# Antibody Fv mutations against a PPC domain-containing protein

The target is a PPC domain-containing protein from Bacillota: MFFHKFGDTYAIRLERGEELAASLKELCVTERVRLGTLSGLGAMDHVVVGVYDLAEKRFCPNVFDEPLEMTGLEGSVTEREGEPYLHIHASFGRADGSVIGGHLSEARVSATAELFLRALAGRVGRVFDEETGLNLLDFRLEG

The starting Fv, with VH and VL each numbered sequentially: VH: EVQLVESGGGLIQPGGSLRLSCAASGLTISLHPMHWVRQAPGKGLEWVSVLEIDDYTYYADSVKGRFTISRNNSKNTLYLQMNSLRAEDTAIYYCARRLITYLDSWGQGTLVTVSS VL: DIQMTQSPSSVSASVGDRVTITCRASQGIRNSLAWYQQKPGKAPQLLIYAADELRSGVPPRFSGSGSGTDFTLTITSLQPEDFASYYCQQLGRNVELTFGGGTKVEIK

Backbone model:
């Protein structure tokens, strides 16, 4: 991973073989980014995406092991239990032009990825909600 | 060097509960998918559970509703809470780190024996 | 669900022999297959990932091949330390790991 900070924003390049979610989380830990926004694009060859099943309170993952174009990535960086918490959704074009996507759990870079992380001042936490089974934004964080 | 050390195994009666721990060094446990895999005596490997980087959890059907995978990031430790234990849960339990599609690092395992 | 069929379940061989173990997936998995070695009383250890990539430190007498549904692990000159059980594995569509049934390589 290669990156440089310009004002409040990191420009990030991921290299072949790197895993996107772990790389971004590691950057947030080392750079002490506790609140921010993510965007990006790139080429992947392994992704795990899916849709949350509210009735079952379970994420329904799908694994794709094929050449994929990440056509968009949107994410937030917040704080949970004293650590950066990344919440990422992404879309991917397949070789036939169809698009898959959803909540992103992991993605391996096949060539390169271009990402931007904008660090914001302040802190927003996460709180587990039993009704949904999700970690929701918590604006009452004191600390 | 990556090391994974399981503990908390032992002898328990059916219906009992047990919590396994997996202490990690040489890696940050919250940056990788972490798995539990078990092996009954004289049998093959059976996947049990995974905790993904985004904190979502997945379970084999045989343990769903009875087992809970979790971690404590400040202690760099993975857990498996096992409730309503059955004789069929008797096995060596391994924790392992997944890199993309494969388990590159394994602990030495901890034995759980469920019998009357 | 992807099923992994591994064969043979056991093989009896001598030092210096060539041993071949096969693994068949019920659906295409491209090259997303790993091989593990497990010595008696020890944890499994990764030998091969991505069907044919040797883990650092694995002797070159081990090799993997195949793609799609049919995969092979080969030991070209069996050594005393190679008597162990071997497992193939892939990552399922729902992030469940699926293992082959295993192959025990025994001294003849």
């Amino acid at each position: 991973m290669f990156f440089h900070k310009f004002g409040d924003t990191y420009a990030i390049r991921l290299e072949r073989g790197e895993e996107l979610a772990a790389s971004l989380k590691e950057l947030c830990v080392t750079e002490r980014v506790r609140l921010g926004t993510l965007s990006g694009l790139g080429a992947m060859d392994h992704v795990v995406v899916g849709v949350y099943d509210l009735a079952e309170k379970r994420f329904c993952p799908n694994v794709f092991d094929e050449p994929l174009e990440m056509t968009g990535l949107e994410g937030s960086v917040t704080e949970r239990e004293g650590e950066p918490y990344l919440h990422i959704h992404a879309s991917f074009g397949r070789a036939d032009g169809s698009v898959i996507g959803g909540h992103l759990s992991e993605a391996r870079v096949s060539a390169t990825a271009e990402l931007f992380l904008r660090a914001l001042a302040g802190r927003v936490g996460r709180v587990f909600d039993e009704e949904t089974g999700l970690n929701l934004l918590d604006f009452r964080l004191e600390g | 060097e990556v090391q994974l050390v399981e503990s908390g195994g032992g002898l328990i009666q059916p219906g009992g509960s047990l919590r396994l721990s997996c202490a990690a060094s040489g890696l940050t446990i919250s940056l990788h998918p972490m798995h539990w895999v078990r092996q009954a005596p004289g049998k093959g490997l059976e996947w049990v559970s995974v905790l993904e980087i985004d904190d979502y959890t997945y379970y084999a059907d045989s343990v769903k509703g009875r087992f809970t995978i979790s971690r404590n990031n400040s202690k760099n430790t993975l857990y498996l809470q096992m409730n309503s234990l059955r004789a069929e849960d008797t096995a060596i339990y391994y924790c392992a780190r997944r890199l993309i599609t494969y388990l590159d690092s394994w602990g030495q395992g901890t034995l759980v024996t469920v019998s009357s | 669900d992807i099923q992994m069929t591994q064969s043979p379940s056991s093989v009896s061989a001598s030092v210096g022999d060539r041993v071949t173990i096969t693994c068949r997936a019920s659906q295409g998995i491209r090259n997303s297959l790993a091989w593990y070695q497990q010595k008696p009383g020890k944890a499994p250890q990764l030998l091969i990932y991505a069907a044919d990539e040797l883990r650092s430190g694995v002797p070159p007498r081990f090799s993997g091949s195949g793609s799609g549904t049919d995969f092979t692990l080969t030991i070209t000159s069996l050594q005393p330390e190679d008597f162990a059980s071997y497992y193939c594995q892939q990552l399922g569509r729902n992030v469940e790991l699926t293992f082959g049934g295993g192959t025990k390589v025994e001294i003849k």

All structures and binding outcomes here are computed predictions, not measurements.

## 1. VL R93K

The VL R93K variant is predicted to bind more strongly than the starting design. This CDR-L3 residue makes a backbone-to-backbone hydrogen bond with target V63, which lysine keeps along with the positive charge. Elsewhere, VH S30 loses its hydrogen bond to target E83, and VH L31 and VH Y56 lose packing against target E26 and L134, respectively. The contacts don't explain the gain, but the mutation is carried forward.

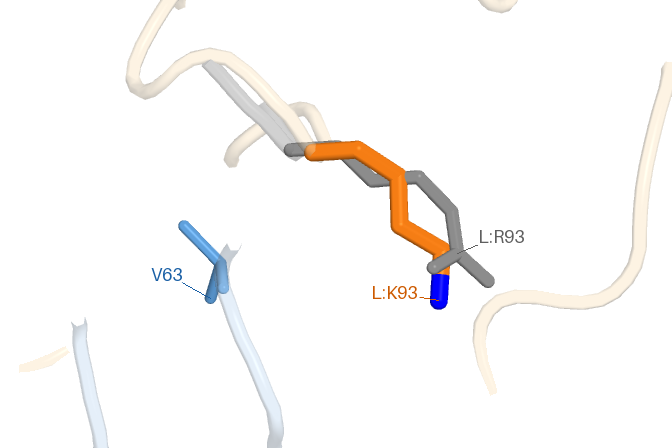
VL R93K beside target V63, with the old side chain in gray, the new one in orange and the target in blue. Dashes in these pictures mark polar contacts in a single prediction; the discussion ignores those that don't recur across predictions.

## 2. VH D55E

Swap in VH D55E and the modelled Fv ends up a stronger binder than the best design so far. In CDR-H2, aspartate and glutamate both form a salt bridge with target R80. The extra methylene may let the carboxylate meet the arginine more comfortably. We keep the glutamate.

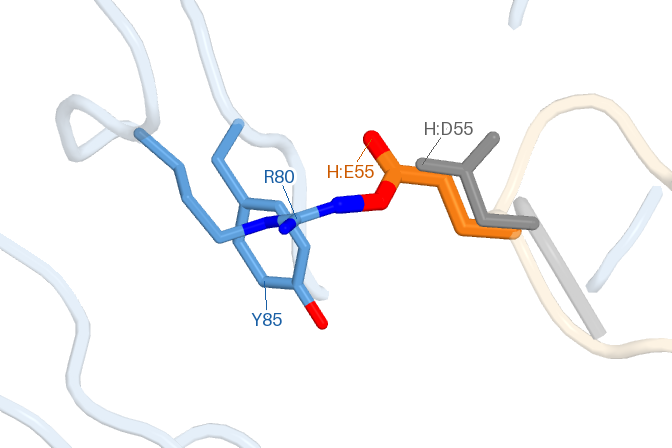
VH D55E with target R80 and Y85.

## 3. VL N94E

For VL N94E, the takeaway is that predicted binding deteriorates sharply. The CDR-L3 asparagine only grazes target P61, and glutamate only grazes target V63. The losses are among the neighbours: VL K93 gives up its backbone hydrogen bond to target V63, while VL R30 loses both its hydrogen bond to the backbone of target D65 and its packing on target E66. A new negative charge near this acidic stretch may unsettle the light chain's fit. Asparagine stays.

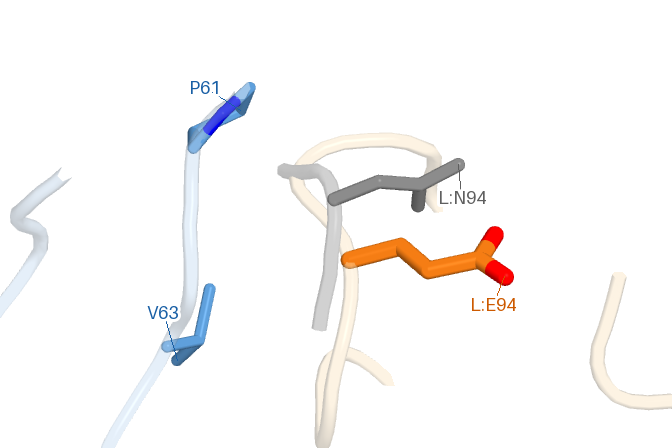
VL N94E with target P61 and V63.

## 4. VH L31W and VL G92V

Per the model, VH L31W together with VL G92V probably lowers affinity a great deal. Beforehand, VH L31 in CDR-H1 packs against K25 on a target helix, and VL G92 in CDR-L3 brushes target V63. Afterwards, the Fv cannot be placed reliably. Both mutations add bulk, and valine also restricts a backbone that glycine leaves flexible. Either could be responsible, and neither is kept.

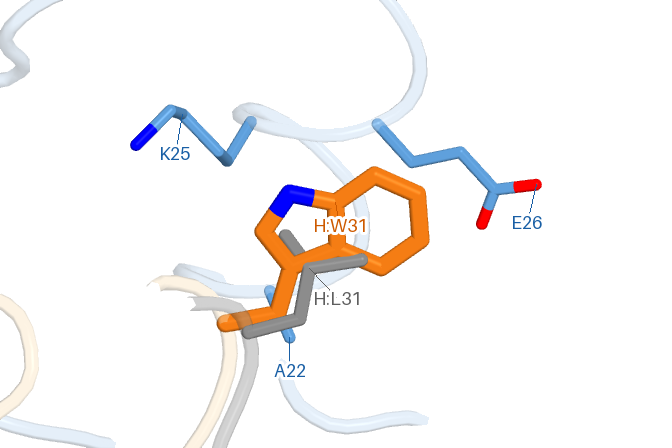
VH L31W with target A22, K25 and E26.

## 5. VH I100V and VL R55E

Compared with the best design so far, VH I100V plus VL R55E is predicted to enhance affinity. In CDR-H3, isoleucine packs against target E19, H46 and R108; the shorter valine keeps H46 and R108 but lets go of E19. VL position 55, in CDR-L2, has no consistent target contact with either charge. A neater fit or an indirect electrostatic effect is possible, but we cannot separate the two mutations. Both go forward.

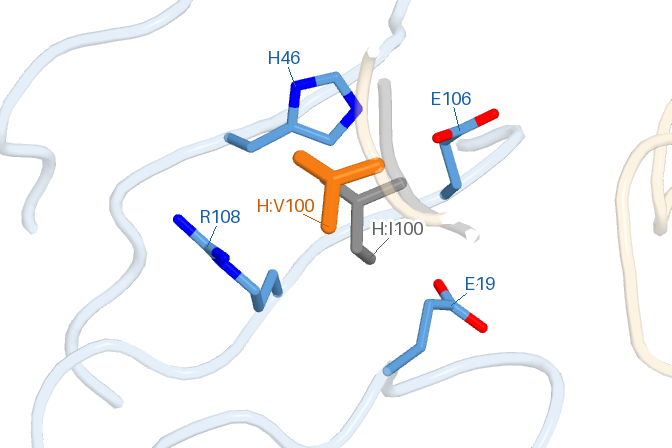
VH I100V with target E19, H46, E106 and R108.

## 6. VH P33H and VH Y56V

The variant with VH P33H and VH Y56V is expected to bind far more weakly than the best design so far. The CDR-H1 proline makes only glancing contact with target E106, whereas the CDR-H2 tyrosine lies against target Y52, F59 and H103. The mutant yields no trustworthy binding mode. Valine would cover that aromatic patch poorly, but replacing proline could also reshape its loop, so the cause remains open. Both mutations are dropped.

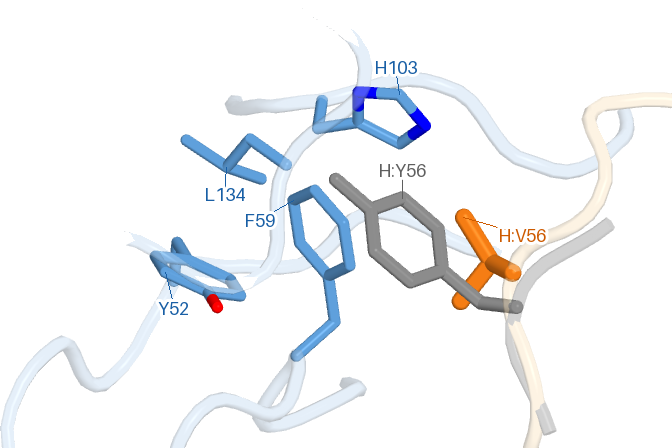
VH Y56V with target Y52, F59, H103 and L134.

## 7. VH L31A

Put in VH L31A and the Fv is predicted to be a much weaker binder. Leucine rests on the target helix at A22 and K25; with alanine, the model finds no convincing placement for the Fv. This time the mutation stands alone, so the position itself evidently matters. Together with the tryptophan candidate, whose result is confounded by a second mutation, this suggests a site suited to a medium-sized aliphatic side chain. Leucine stays.

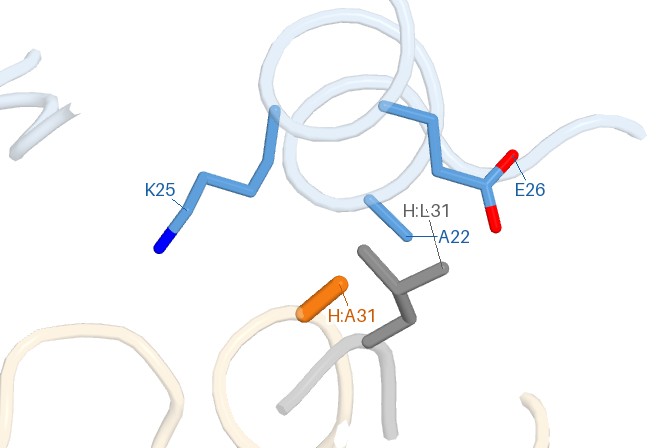
VH L31A with target A22, K25 and E26.

## 8. VH S30T

With VH S30T, predicted binding holds about steady. The CDR-H1 serine now sits at the fringe of target K25 and E83, and threonine just reaches K25. Some packing disappears elsewhere: VH L31 with target K25, VH E55 with target Y85, and VH Y56 with target Y52. This edge position seems to accept either small hydroxyl side chain, and we retain serine.

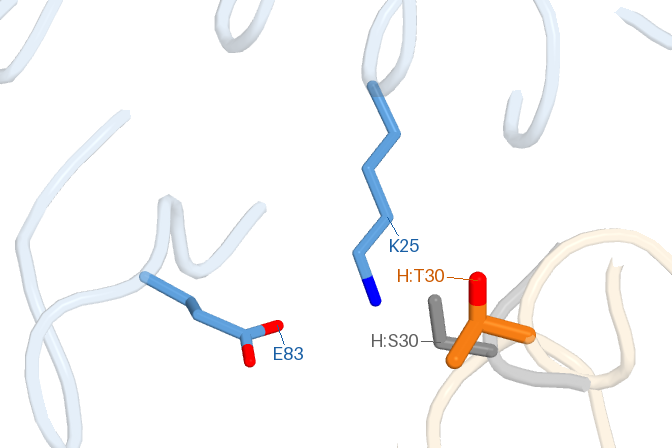
VH S30T with target K25 and E83.

## 9. VH T101N

According to the model, VH T101N probably boosts affinity. The CDR-H3 threonine scarcely contacts target H46 and D65, but asparagine makes a hydrogen bond to D65. Its amide reaches farther than threonine's hydroxyl and suits an acidic partner, which plausibly accounts for the gain. VL S32 also settles against target D65 and VH E52 against target E106, while VH E55 comes away from target Y85. Asparagine is carried forward.

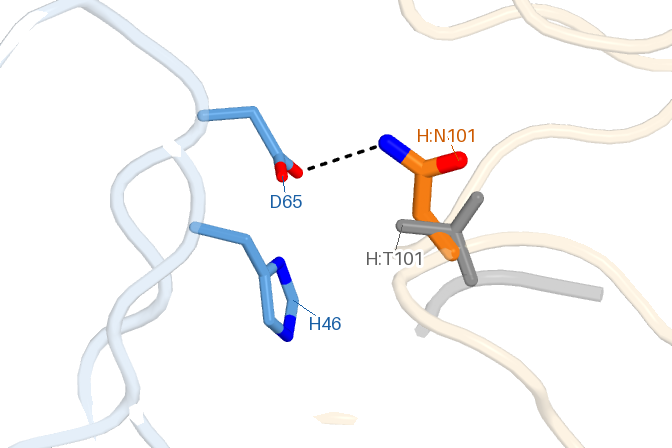
VH T101N with target H46 and D65.

## 10. VH E52L

Relative to the best design so far, VH E52L is predicted to improve affinity. The CDR-H2 glutamate presses against target E106, putting like charges close together. Leucine is neutral and only skims target S105 and E106, so the benefit probably comes from relieving repulsion. VH Y58 also gains a hydrogen bond to the backbone of target F59, although VL S32 loses its packing on target D65. We keep the leucine.

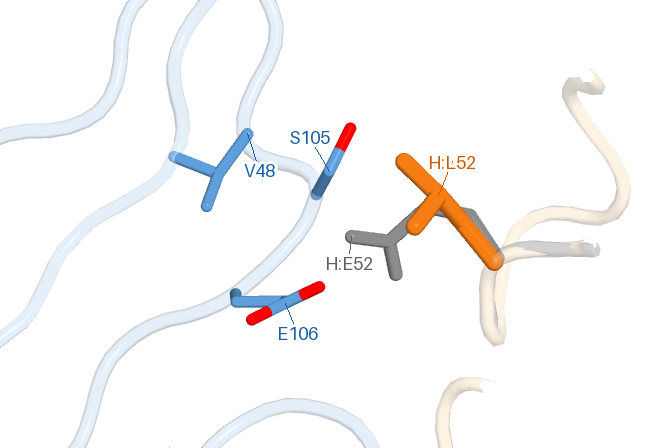
VH E52L with target V48, S105 and E106.

## 11. VH Y58F and VL V95A

The variant carrying VH Y58F and VL V95A is expected to bind on par with the best design so far. In CDR-H2, phenylalanine lacks the tyrosine's hydrogen bond to the backbone of target F59, but it packs on that residue and stays against target P61. In CDR-L3, alanine keeps the valine's contact with target P61 and loses target V48. The remaining nonpolar packing may be enough, though opposing effects could also cancel. Neither mutation is adopted.

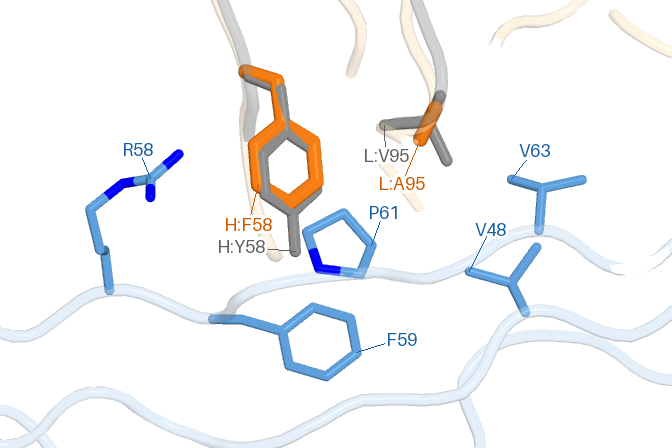
VH Y58F and VL V95A with target V48, R58, F59, P61 and V63.

## 12. VH R98S

Introduce VH R98S and the modelled Fv becomes a far weaker binder. The CDR-H3 arginine forms a salt bridge with target E106, while serine makes no lasting target contact. VH Y58 also loses its hydrogen bond to the backbone of target F59, and new packing of VH I53 on target A22 does not compensate. The way arginine engages the target glutamate appears important, so it stays.

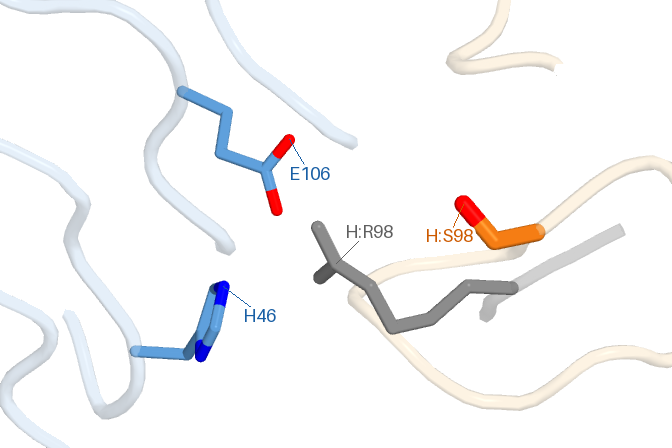
VH R98S with target H46 and E106.

## 13. VH R98K

For VH R98K, predicted binding deteriorates steeply. Lysine preserves the salt bridge with target E106, and the only contact lost is VL V95 against target V48, which hardly explains so large a drop. Taken with serine, this implies that positive charge alone is insufficient. Arginine's flat guanidinium group may offer a hydrogen-bonding geometry that lysine cannot reproduce. We retain arginine.

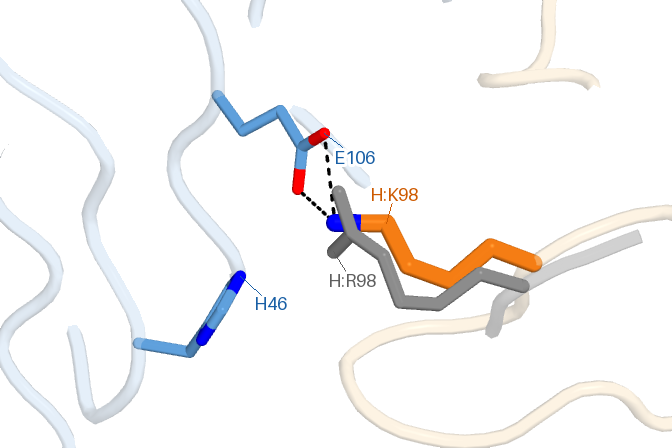
VH R98K with target H46 and E106.

## 14. VL R30S

By the model's reckoning, VL R30S probably leaves affinity about the same. The CDR-L1 arginine packs against E66 in a target loop and forms a salt bridge with it; serine merely brushes target D65. That bridge apparently adds little, perhaps because water competes well for charges on a loop. The mutation is not carried forward.

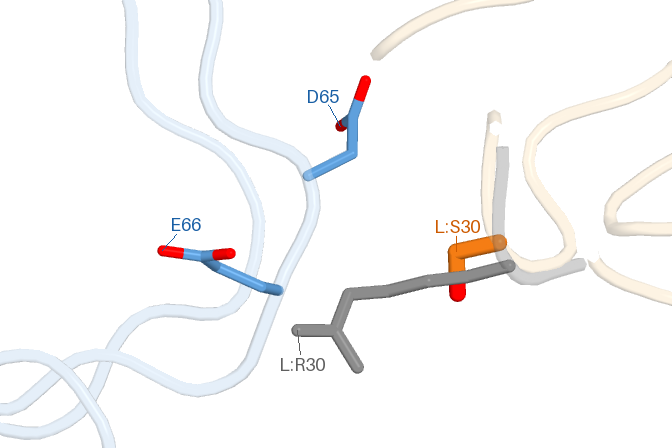
VL R30S with target D65 and E66.

## 15. VH L103V

Compared with the best design so far, VH L103V is predicted to roughly preserve affinity. Neither side chain at this CDR-H3 position contacts the target consistently, so a conservative hydrophobic exchange is presumably easy to accommodate. VL S32 regains its packing on target D65 without an evident benefit. Leucine remains.

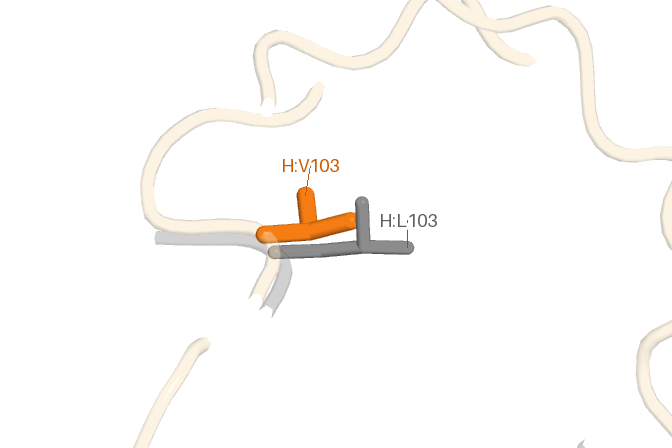
VH L103V, with no target residue near enough to be drawn.

## The resulting design

The best design overall is candidate 10, which combines VH E52L, D55E, I100V and T101N with VL R55E and R93K. Its interface is modelled with confidence, and it is predicted to bind far better than the starting Fv.

Its sequence is: VH: EVQLVESGGGLIQPGGSLRLSCAASGLTISLHPMHWVRQAPGKGLEWVSVLLIDEYTYYADSVKGRFTISRNNSKNTLYLQMNSLRAEDTAIYYCARRLVNYLDSWGQGTLVTVSS VL: DIQMTQSPSSVSASVGDRVTITCRASQGIRNSLAWYQQKPGKAPQLLIYAADELESGVPPRFSGSGSGTDFTLTITSLQPEDFASYYCQQLGKNVELTFGGGTKVEIK

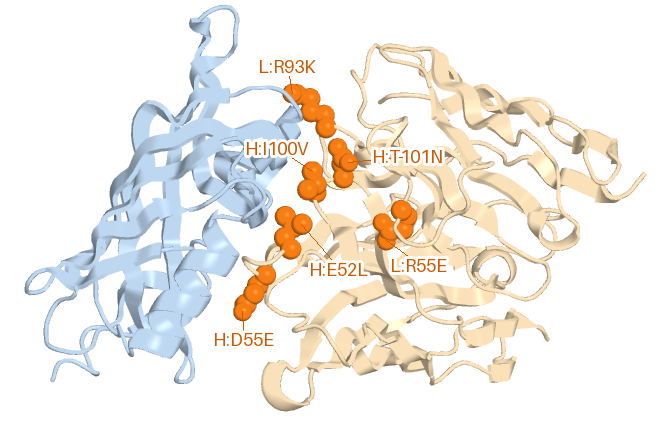
The whole final complex, with the target in pale blue, the Fv in pale orange and side chains that differ from the start as orange spheres.

## What this target wants

The predictions favor arginine specifically at VH 98, facing target E106, with a neutral residue at VH 52 beside that same glutamate. They favor leucine at VH 31 against the target helix at A22, K25 and E26, glutamate at VH 55 for target R80, and asparagine at VH 101 for target D65.

The rest of the modelled interface includes aromatic rings at VH 56 and 58 against target F59 and P61, VH D54 hydrogen-bonding to target H103 and S105, and VH V100 on target H46 and R108. CDR-L3 adds nonpolar packing from VL L91 and V95, and a backbone hydrogen bond to target V63 from VL 93, where lysine is preferred to arginine. VH 30, VH 103 and VL 30 tolerate the substitutions tried.

The predictions argue against serine or lysine at VH 98, alanine at VH 31, and glutamate at VH 52 or VL 94. They also disfavor VH L31W with VL G92V, and VH P33H with VH Y56V, though only as pairs.